Client: The target is a SurA N-terminal domain-containing protein from the Alteromonas/Salinimonas group: MRMQQLKLIIMTMWLGLWIQPAVVYANQAPAQVVATVLDEQITLAHISPDKKTLAEMARGNSVTKEMALASYRQHQLTQKIVDTVLKDYAKAQHITTNPQLVSQFVKRFAASDTRKPRTADIKKMAREQVNTWLIDKALYQQHGGVVVFTPRKPLFPVEAYQIEFRRYQQQGQLTIHDAGLKAGFWQTFEKNYDFEIPPSQVSFAKPWWLTTDIMP

The starting minibinder is: RRSRDYLYFFFKFLEEIFEKSDNPELILAALKQQFEEAKNRGLPGALDPEELREMAEIIRRMERKLERRRR

In silico complex, binder last:
């Protein structure tokens, strides 16, 4: 009786340690892999803020640190996945910068203004915007779908993004291991399509910074 | 830091299309929705208090311009 109870206690403690470390690893461990994108492993540490940033976010948004942490992690993971996938997509589509479009962006936004960024910083941002627009144009040409107006991306081909990211997922090139982060990632591209641009008014003939005909 | 620089360009662009748009109410509605999402979700550390204040300021300017147009 005592020997059998000692064996059961040891077994229970060993299983408890195994289960507890696995739960901690899956939910709380900084080295926990939460996503794999093109063989790159993204960990909780990669998407977590430092203590100062977390406190500032929680206070500034009037939310708990737990809510701020969850929101920060979701945003960082989504951004890392989007950046990694779209960089790979651009490479596969042979999308490179366009100096004329970069110059036109700089001209449009370098007017005298006391709050403007430095010229070198404007060029870097212009290259990023030109690359983003060229990728968005290619995605829309390939997949079509709903295009929405947003203040930060006036011609956002949200459905084409979803379609291409689903292709990466189906090919085993995008896996999100955490269920909550997975749901949040896809919800970014499956939201209600408020401010949809009517299909007849969608045009990627000119970058958004070269026209004022952008609808909603 | 990087968010603030990007917002500068988008705020200039938004003001330009708002002035010329046949549907400025929809542009304002889109900006208000994004502002409330940024505020209500405790959105990620990419949005700092200065960015939120600048968004609110642009929204107020657009609201005042729409009110003057309706008179």
């Amino acid at each position: 009786m005592r020997m059998q109870q000692l064996k059961l206690i040891i077994m229970t403690m060993w299983l408890g340690l195994w289960i507890q470390p696995a739960v901690v690893y899956a939910n709380q461990a900084p080295a926990q892999v939460v996503a794999t994108v093109l063989d790159e492993q993204i960990t909780l540490a990669h998407i977590s803020p430092d203590k100062k940033t977390l406190a500032e976010m929680a206070r500034g948004n009037s939310v708990t640190k737990e809510m701020a942490l969850a929101s920060y992690r979701q945003h960082q993971l989504t951004q890392k996945i989007v950046d990694t996938v779209l960089k790979d997509y651009a490479k596969a589509q042979h999308i490179t910068t366009n100096p004329q479009l970069v110059s036109q962006f700089v001209k449009r936004f370098a007017a005298s203004d006391t709050r403007k960024p430095r010229t070198a910083d404007i060029k870097k941002m212009a290259r990023e915007q030109v690359n983003t627009w060229l990728i968005d144009k290619a995605l829309y040409q390939q997949h079509g779908g709903v295009v929405v107006f947003t203040p930060r991306k006036p011609l956002f081909p949200v459905e084409a993004y979803q379609i291409e990211f689903r292709r990466y997922q189906q090919q085993g090139q995008l896996t999100i291991h955490d269920a909550g982060l997975k749901a949040g990632f896809w919800q970014t591209f499956e939201k209600n399509y408020d401010f949809e641009i009517p299909p007849s008014q969608v045009s990627f003939a000119k970058p958004w910074w070269l026209t004022t005909d952008i609808m909603p | 830091r990087r968010s603030r620089d990007y917002l500068y360009f988008f705020f200039k662009f938004l003001e330009e299309i708002f002035e010329k748009s046949d549907n400025p109410e929809l542009i304002l509605a889109a900006l208000k929705q994004q502002f409330e999402e940024a505020k209500n979700r405790g959105l990620p550390g990419a949005l700092d208090p200065e960015e939120l204040r600048e968004m609110a300021e642009i929204i107020r300017r657009m609201e005042r311009k729409l009110e003057r147009r309706r008179r």

Every structure and binding effect we discuss is computed, with none measured.

Which should bind more strongly, the starting design or the mutant F13→M + L31→F + E54→T?

Consultant: Neither; they look equivalent in the predictions. M13 keeps the target's F109 and W208 but loses P154 and I214, while F31 touches target P151 as leucine does. T54 gives up a salt bridge to target R115. The shifted pose adds contacts from binder L43 and P44, which may compensate. The starting design remains our reference.

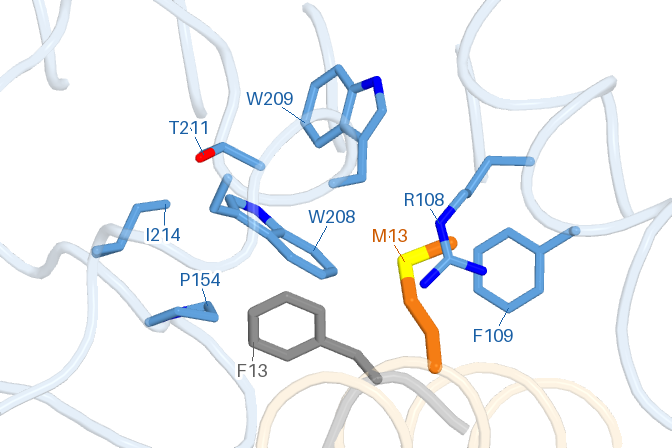
F13→M near target F109, P154 and W208, with the old side chain gray, the new one orange and target residues blue. Here and below, any dashes link polar atoms that lie close in one sampled model; the text goes by what most predictions agree on, which may be fewer bonds.

Client: What happens to affinity with F10→I + L26→Y?

Consultant: Predicted affinity rises, and this mutant becomes the reference. In helix 1, I10 keeps phenylalanine's contacts with target R152 and W208. In helix 2, the larger Y26 adds target M215 to F195 and P216. The pose also shifts, letting binder Y6 hydrogen-bond to the target's R152 backbone. Either substitution could be responsible.

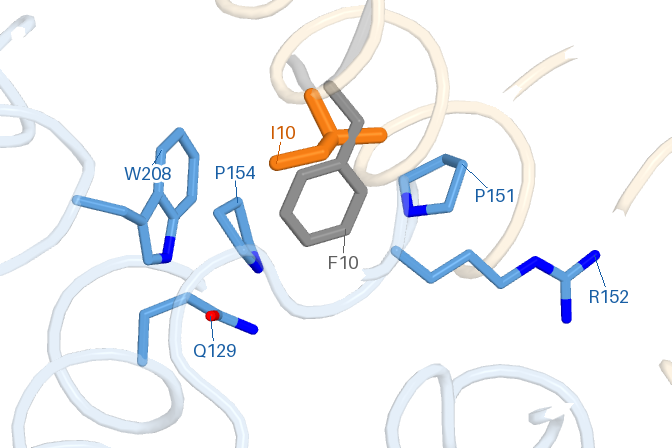
F10→I beside target R152, P154 and W208.

Client: Is binding preserved with N23→L?

Consultant: Yes, essentially preserved in the model. The loop asparagine only grazes target P216, whereas leucine rests against both F195 and P216. However, the binder shifts and its Y8 leaves target K116 and P117, perhaps cancelling any gain. We keep N23.

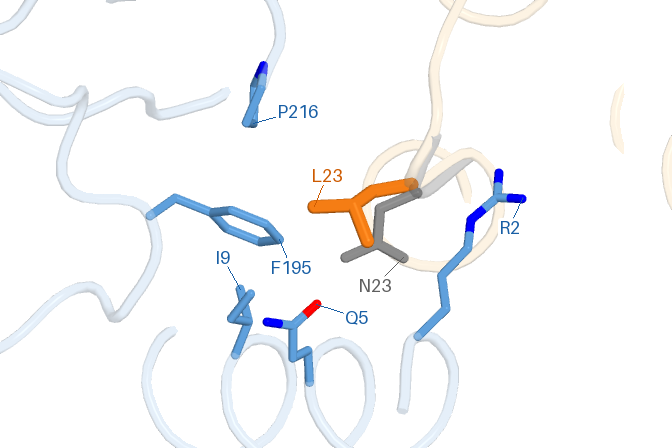
N23→L near target F195 and P216, with the old binder overlaid on the new pose.

Client: Does Q34→D improve, impair or maintain binding?

Consultant: It is predicted to improve it greatly. Aspartate keeps glutamine's contact with target P151 and adds a salt bridge to R152. Pairing a negative charge in helix 2 with that arginine is the likeliest reason, though the pose moves too. D34 joins the reference.

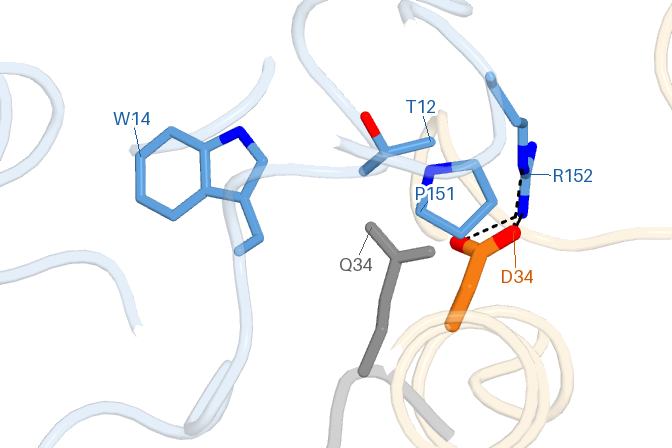
Q34→D beside target P151 and R152.

Client: Does Y6→R strengthen or weaken the complex?

Consultant: It weakens the modelled complex, so Y6 stays. This helix 1 tyrosine lies against target M125, Q129, R152 and W208, and hydrogen-bonds to the R152 backbone. Arginine merely brushes M125 in a shifted pose. A flexible, positive side chain probably replaces the ring poorly, especially near a target arginine.

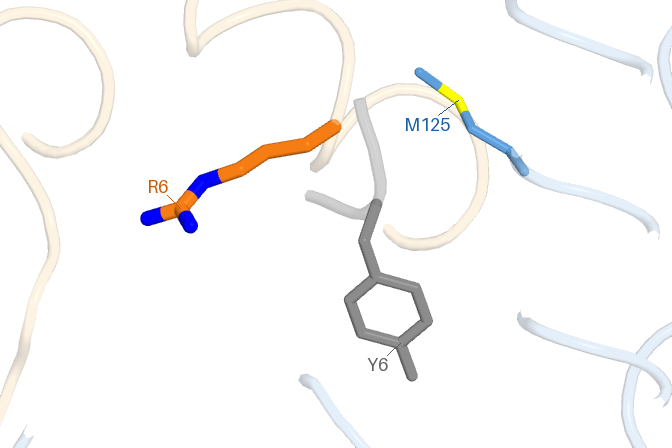
Y6→R near target M125, with the old binder overlaid on the new pose.

Client: How does R2→M + I10→Y rank against the reference?

Consultant: The reference is predicted to bind more strongly, and we keep it. M2 trades a like-charge approach to target K124 for contact with M125. Y10 retains target P154 and W208 and hydrogen-bonds to Q129 and the R152 backbone, but binder Y6 loses its own bond to that backbone. The tyrosines may compete, although these contacts don't settle the cause.

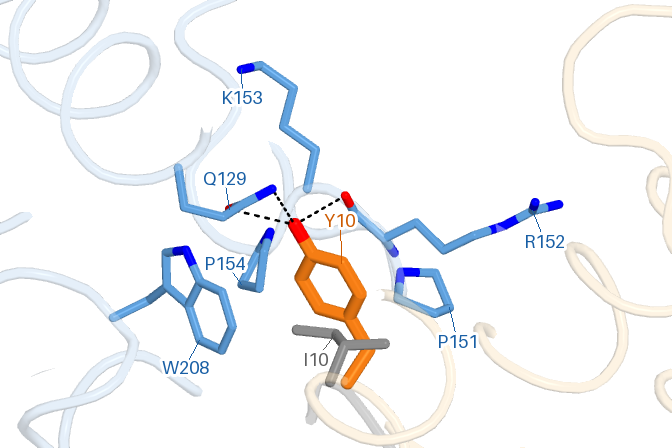
I10→Y among target Q129, R152, P154 and W208.

Client: How does affinity respond to A38→M?

Consultant: Computed affinity falls. Alanine in helix 2 hardly reaches target R152, while methionine presses against it. The pose shifts, and binder F13, E16 and I17 lose contacts with target W209, T212 and F149. The extra bulk may nudge helix 1 out of place. A38 stays.

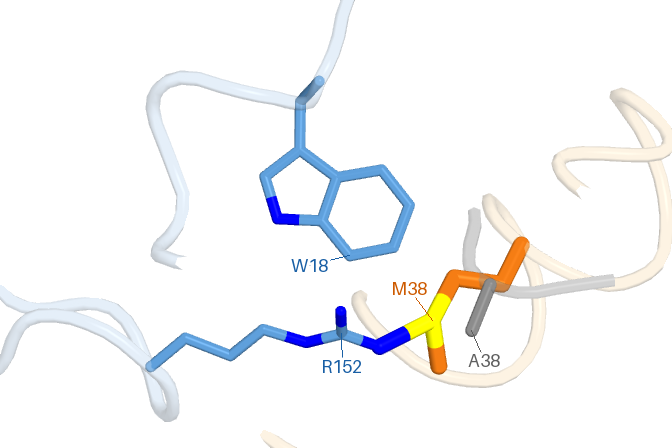
A38→M near target W18 and R152, with the old binder overlaid on the new pose.

Client: Does binding hold up with L7→Q + Y8→R + L31→E + L43→E?

Consultant: Yes, it is expected to be about the same. Q7, like leucine, only skims target R152. R8 loses tyrosine's contacts with target S112 and R115, and E31 loosens the contact with P151. In the loop, E43 exchanges packing against target M57, S71, Y72 and H75 for hydrogen bonds to S71 and H75. These positions seem to tolerate polar side chains, at least together. The reference is unchanged.

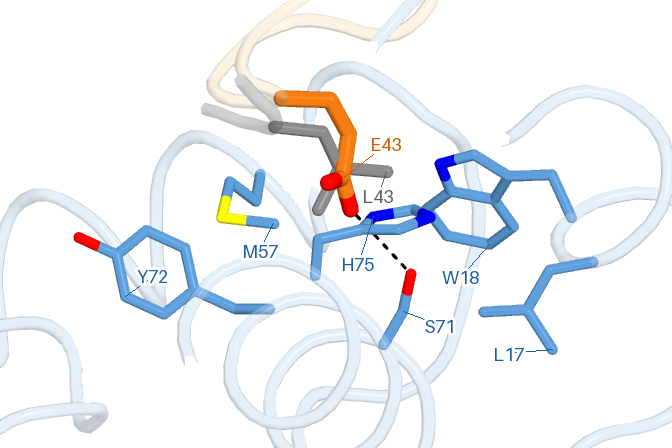
L43→E near target M57, S71, Y72 and H75.

Client: What is your estimate for I17→S + Y26→W?

Consultant: It likely maintains binding, by the predictions. The small S17 loses target F149 and most of its contact with T212. W26 reaches beyond target F195 to F149, M215 and P216, so the larger ring may cover what serine vacates. Neither is carried forward.

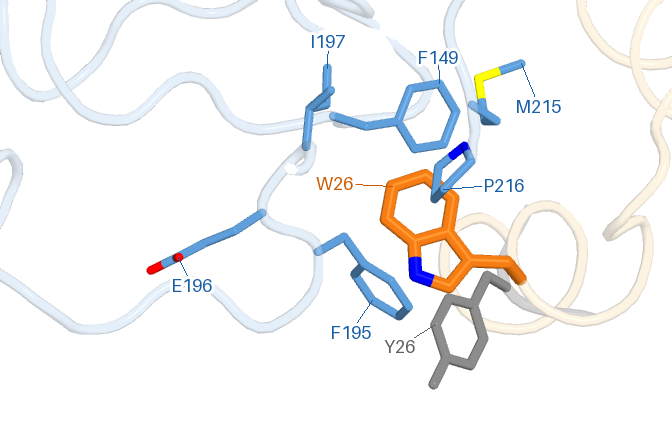
Y26→W against target F149, F195, M215 and P216.

Client: Is the complex stronger or weaker with R1→M + F9→I + F13→W + I17→L?

Consultant: Stronger, as modelled, and all four enter the reference. W13 keeps target F109, P154 and W208, trades W209 for I214, and adds hydrogen bonds to the W208 and T211 backbones. I9 retains target F105, F109, P117 and M125 but drops I122. L17 preserves the contacts with target F149 and T212, and M1 touches D121 where arginine has no steady partner. Tryptophan offers both a broad ring and a hydrogen-bond donor, but its share of the gain isn't isolated.

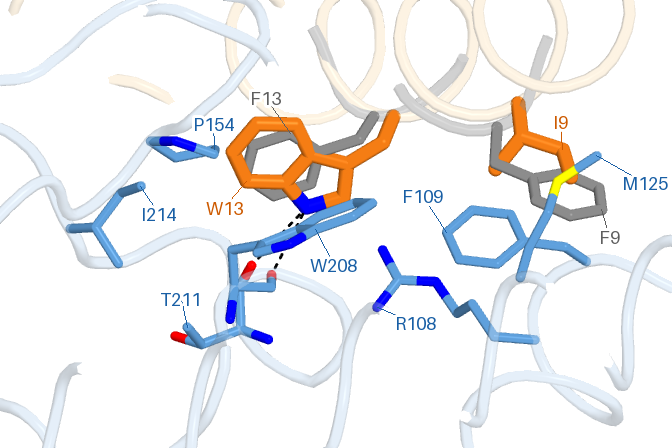
F13→W and F9→I near target F109, M125, W208 and T211.

Client: Which binds more strongly, the reference or Y6→F + N23→R + R71→A?

Consultant: The mutant appears stronger in the predictions and becomes the reference. F6 keeps target M125 and Q129 and exchanges W208 for the target's L8 and R152, suggesting the hydroxyl is dispensable. R23 turns a glancing contact with target P216 into a hydrogen bond to its backbone. Position 71 has no steady target contact either way. The credit can't be divided among them.

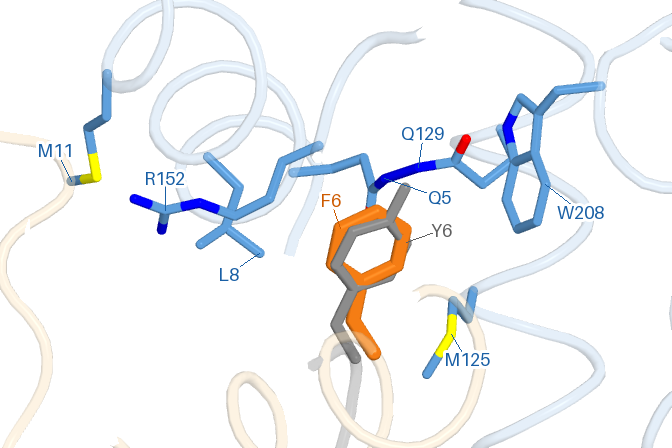
Y6→F among target L8, M125, Q129 and R152.

Client: Where does affinity go with Y8→L + A29→E + P44→A?

Consultant: Predicted affinity falls sharply, so we keep the reference. A44 loses proline's contacts with target M11 and H75. E29 sets a charge against target F195, where alanine is nonpolar. Position 8 has little contact before or after, just grazing target R115. The pose shifts and binder R41 loses its backbone hydrogen bond to target N61. A loosened loop or an ill-placed charge could contribute.

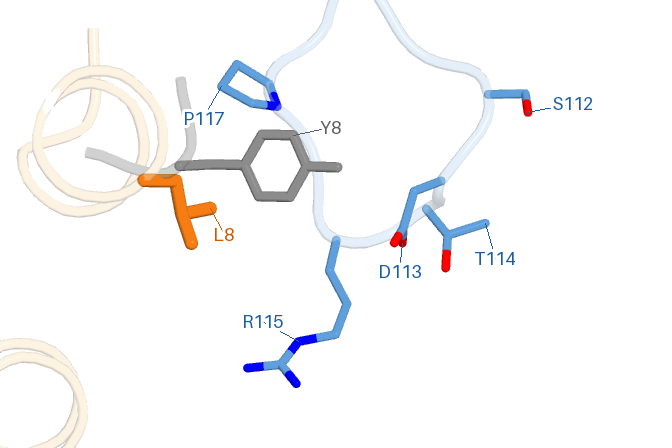
Y8→L near target D113 and R115.

Client: Is binding retained with Q33→L?

Consultant: Yes, the computed binding is essentially unchanged. Glutamine in helix 2 touches target L15 and hydrogen-bonds to D194, whereas leucine only brushes F195. Those contacts apparently matter little. Q33 stays.

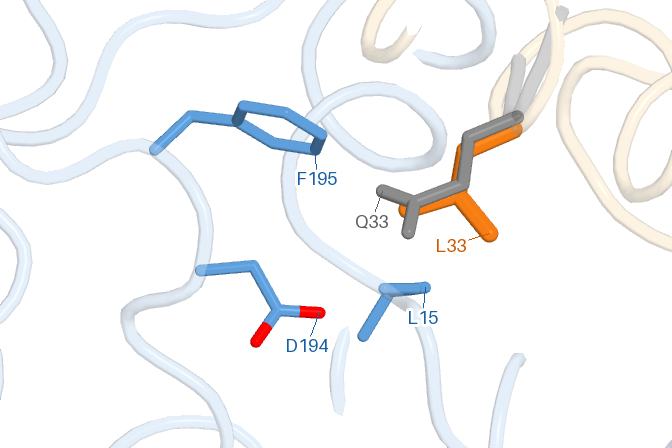
Q33→L near target L15, D194 and F195.

Client: Would F6→L + Y8→L + L31→M improve, impair or maintain binding?

Consultant: It is predicted to impair it severely, leaving the reference in place. L6 keeps target M125 and Q129 but loses the target's L8 and R152. Binder position 8 loses its faint contacts, M31 still meets target P151, and the pose shifts. Losing the ring at 6 is a plausible cause. Y8→L also appears in both large drops, though it is never tried alone and the contacts don't explain why it would hurt.

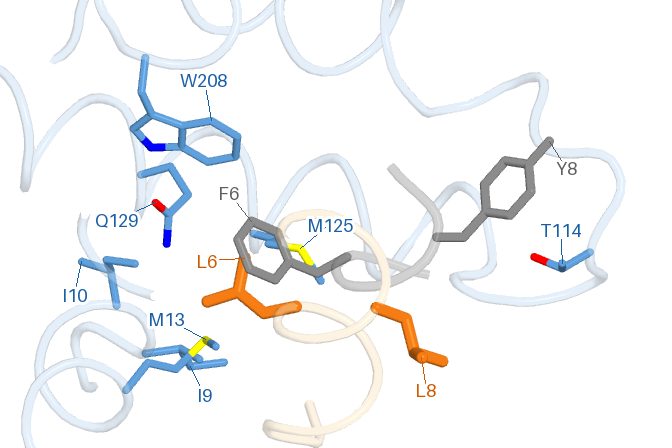
F6→L and Y8→L near target T114, M125, Q129 and W208.

Client: Does N40→R make the complex stronger or weaker?

Consultant: Weaker, in the model. The loop asparagine sits against target W18, while arginine leaves it and only skims N61. Binder L43 also loses target H75, and I9 loses F105. The long, charged side chain may unsettle the loop's fit. N40 stays.

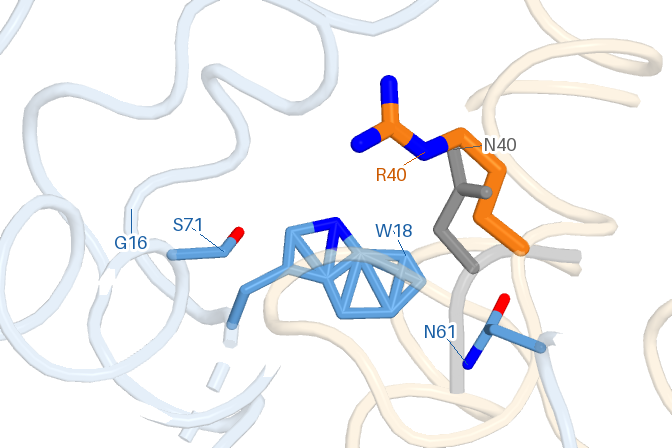
N40→R near target W18 and N61.

Client: Which design is best overall, and what does this target want?

Consultant: The best is the current reference, carrying R1→M + Y6→F + F9→I + F10→I + F13→W + I17→L + N23→R + L26→Y + Q34→D + R71→A. It is predicted to bind far more strongly than the start, with a confidently modelled interface.

Its sequence is: MRSRDFLYIIFKWLEELFEKSDRPEYILAALKQDFEEAKNRGLPGALDPEELREMAEIIRRMERKLERRRA

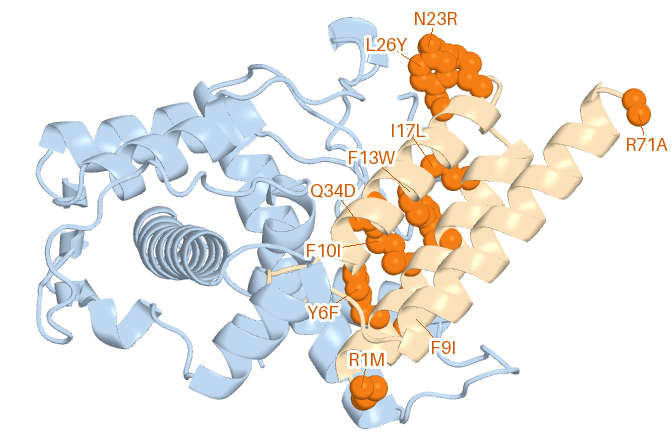
The final complex, with the target pale blue, the binder pale orange and side chains that differ from the start as orange spheres.

Consultant: The predictions favor aspartate at binder position 34, paired with target R152, which is the clearest single gain. On helix 1, they favor an aromatic ring at 6 by target M125 and Q129, isoleucines at 9 and 10 against F109 and W208 respectively, tryptophan at 13 by W208 and T211, and leucine at 17 by F149. Around target F195 and P216, they favor an aromatic at 26 and arginine at 23. Most of these choices come in groups, so their individual value is less certain.

The predictions argue against arginine at binder positions 6 or 40 and methionine at 38. More tentatively, avoid leucine at 6 or 8, tyrosine at 10, glutamate at 29 and alanine at 44. Positions 7, 31, 33 and 43 look more forgiving.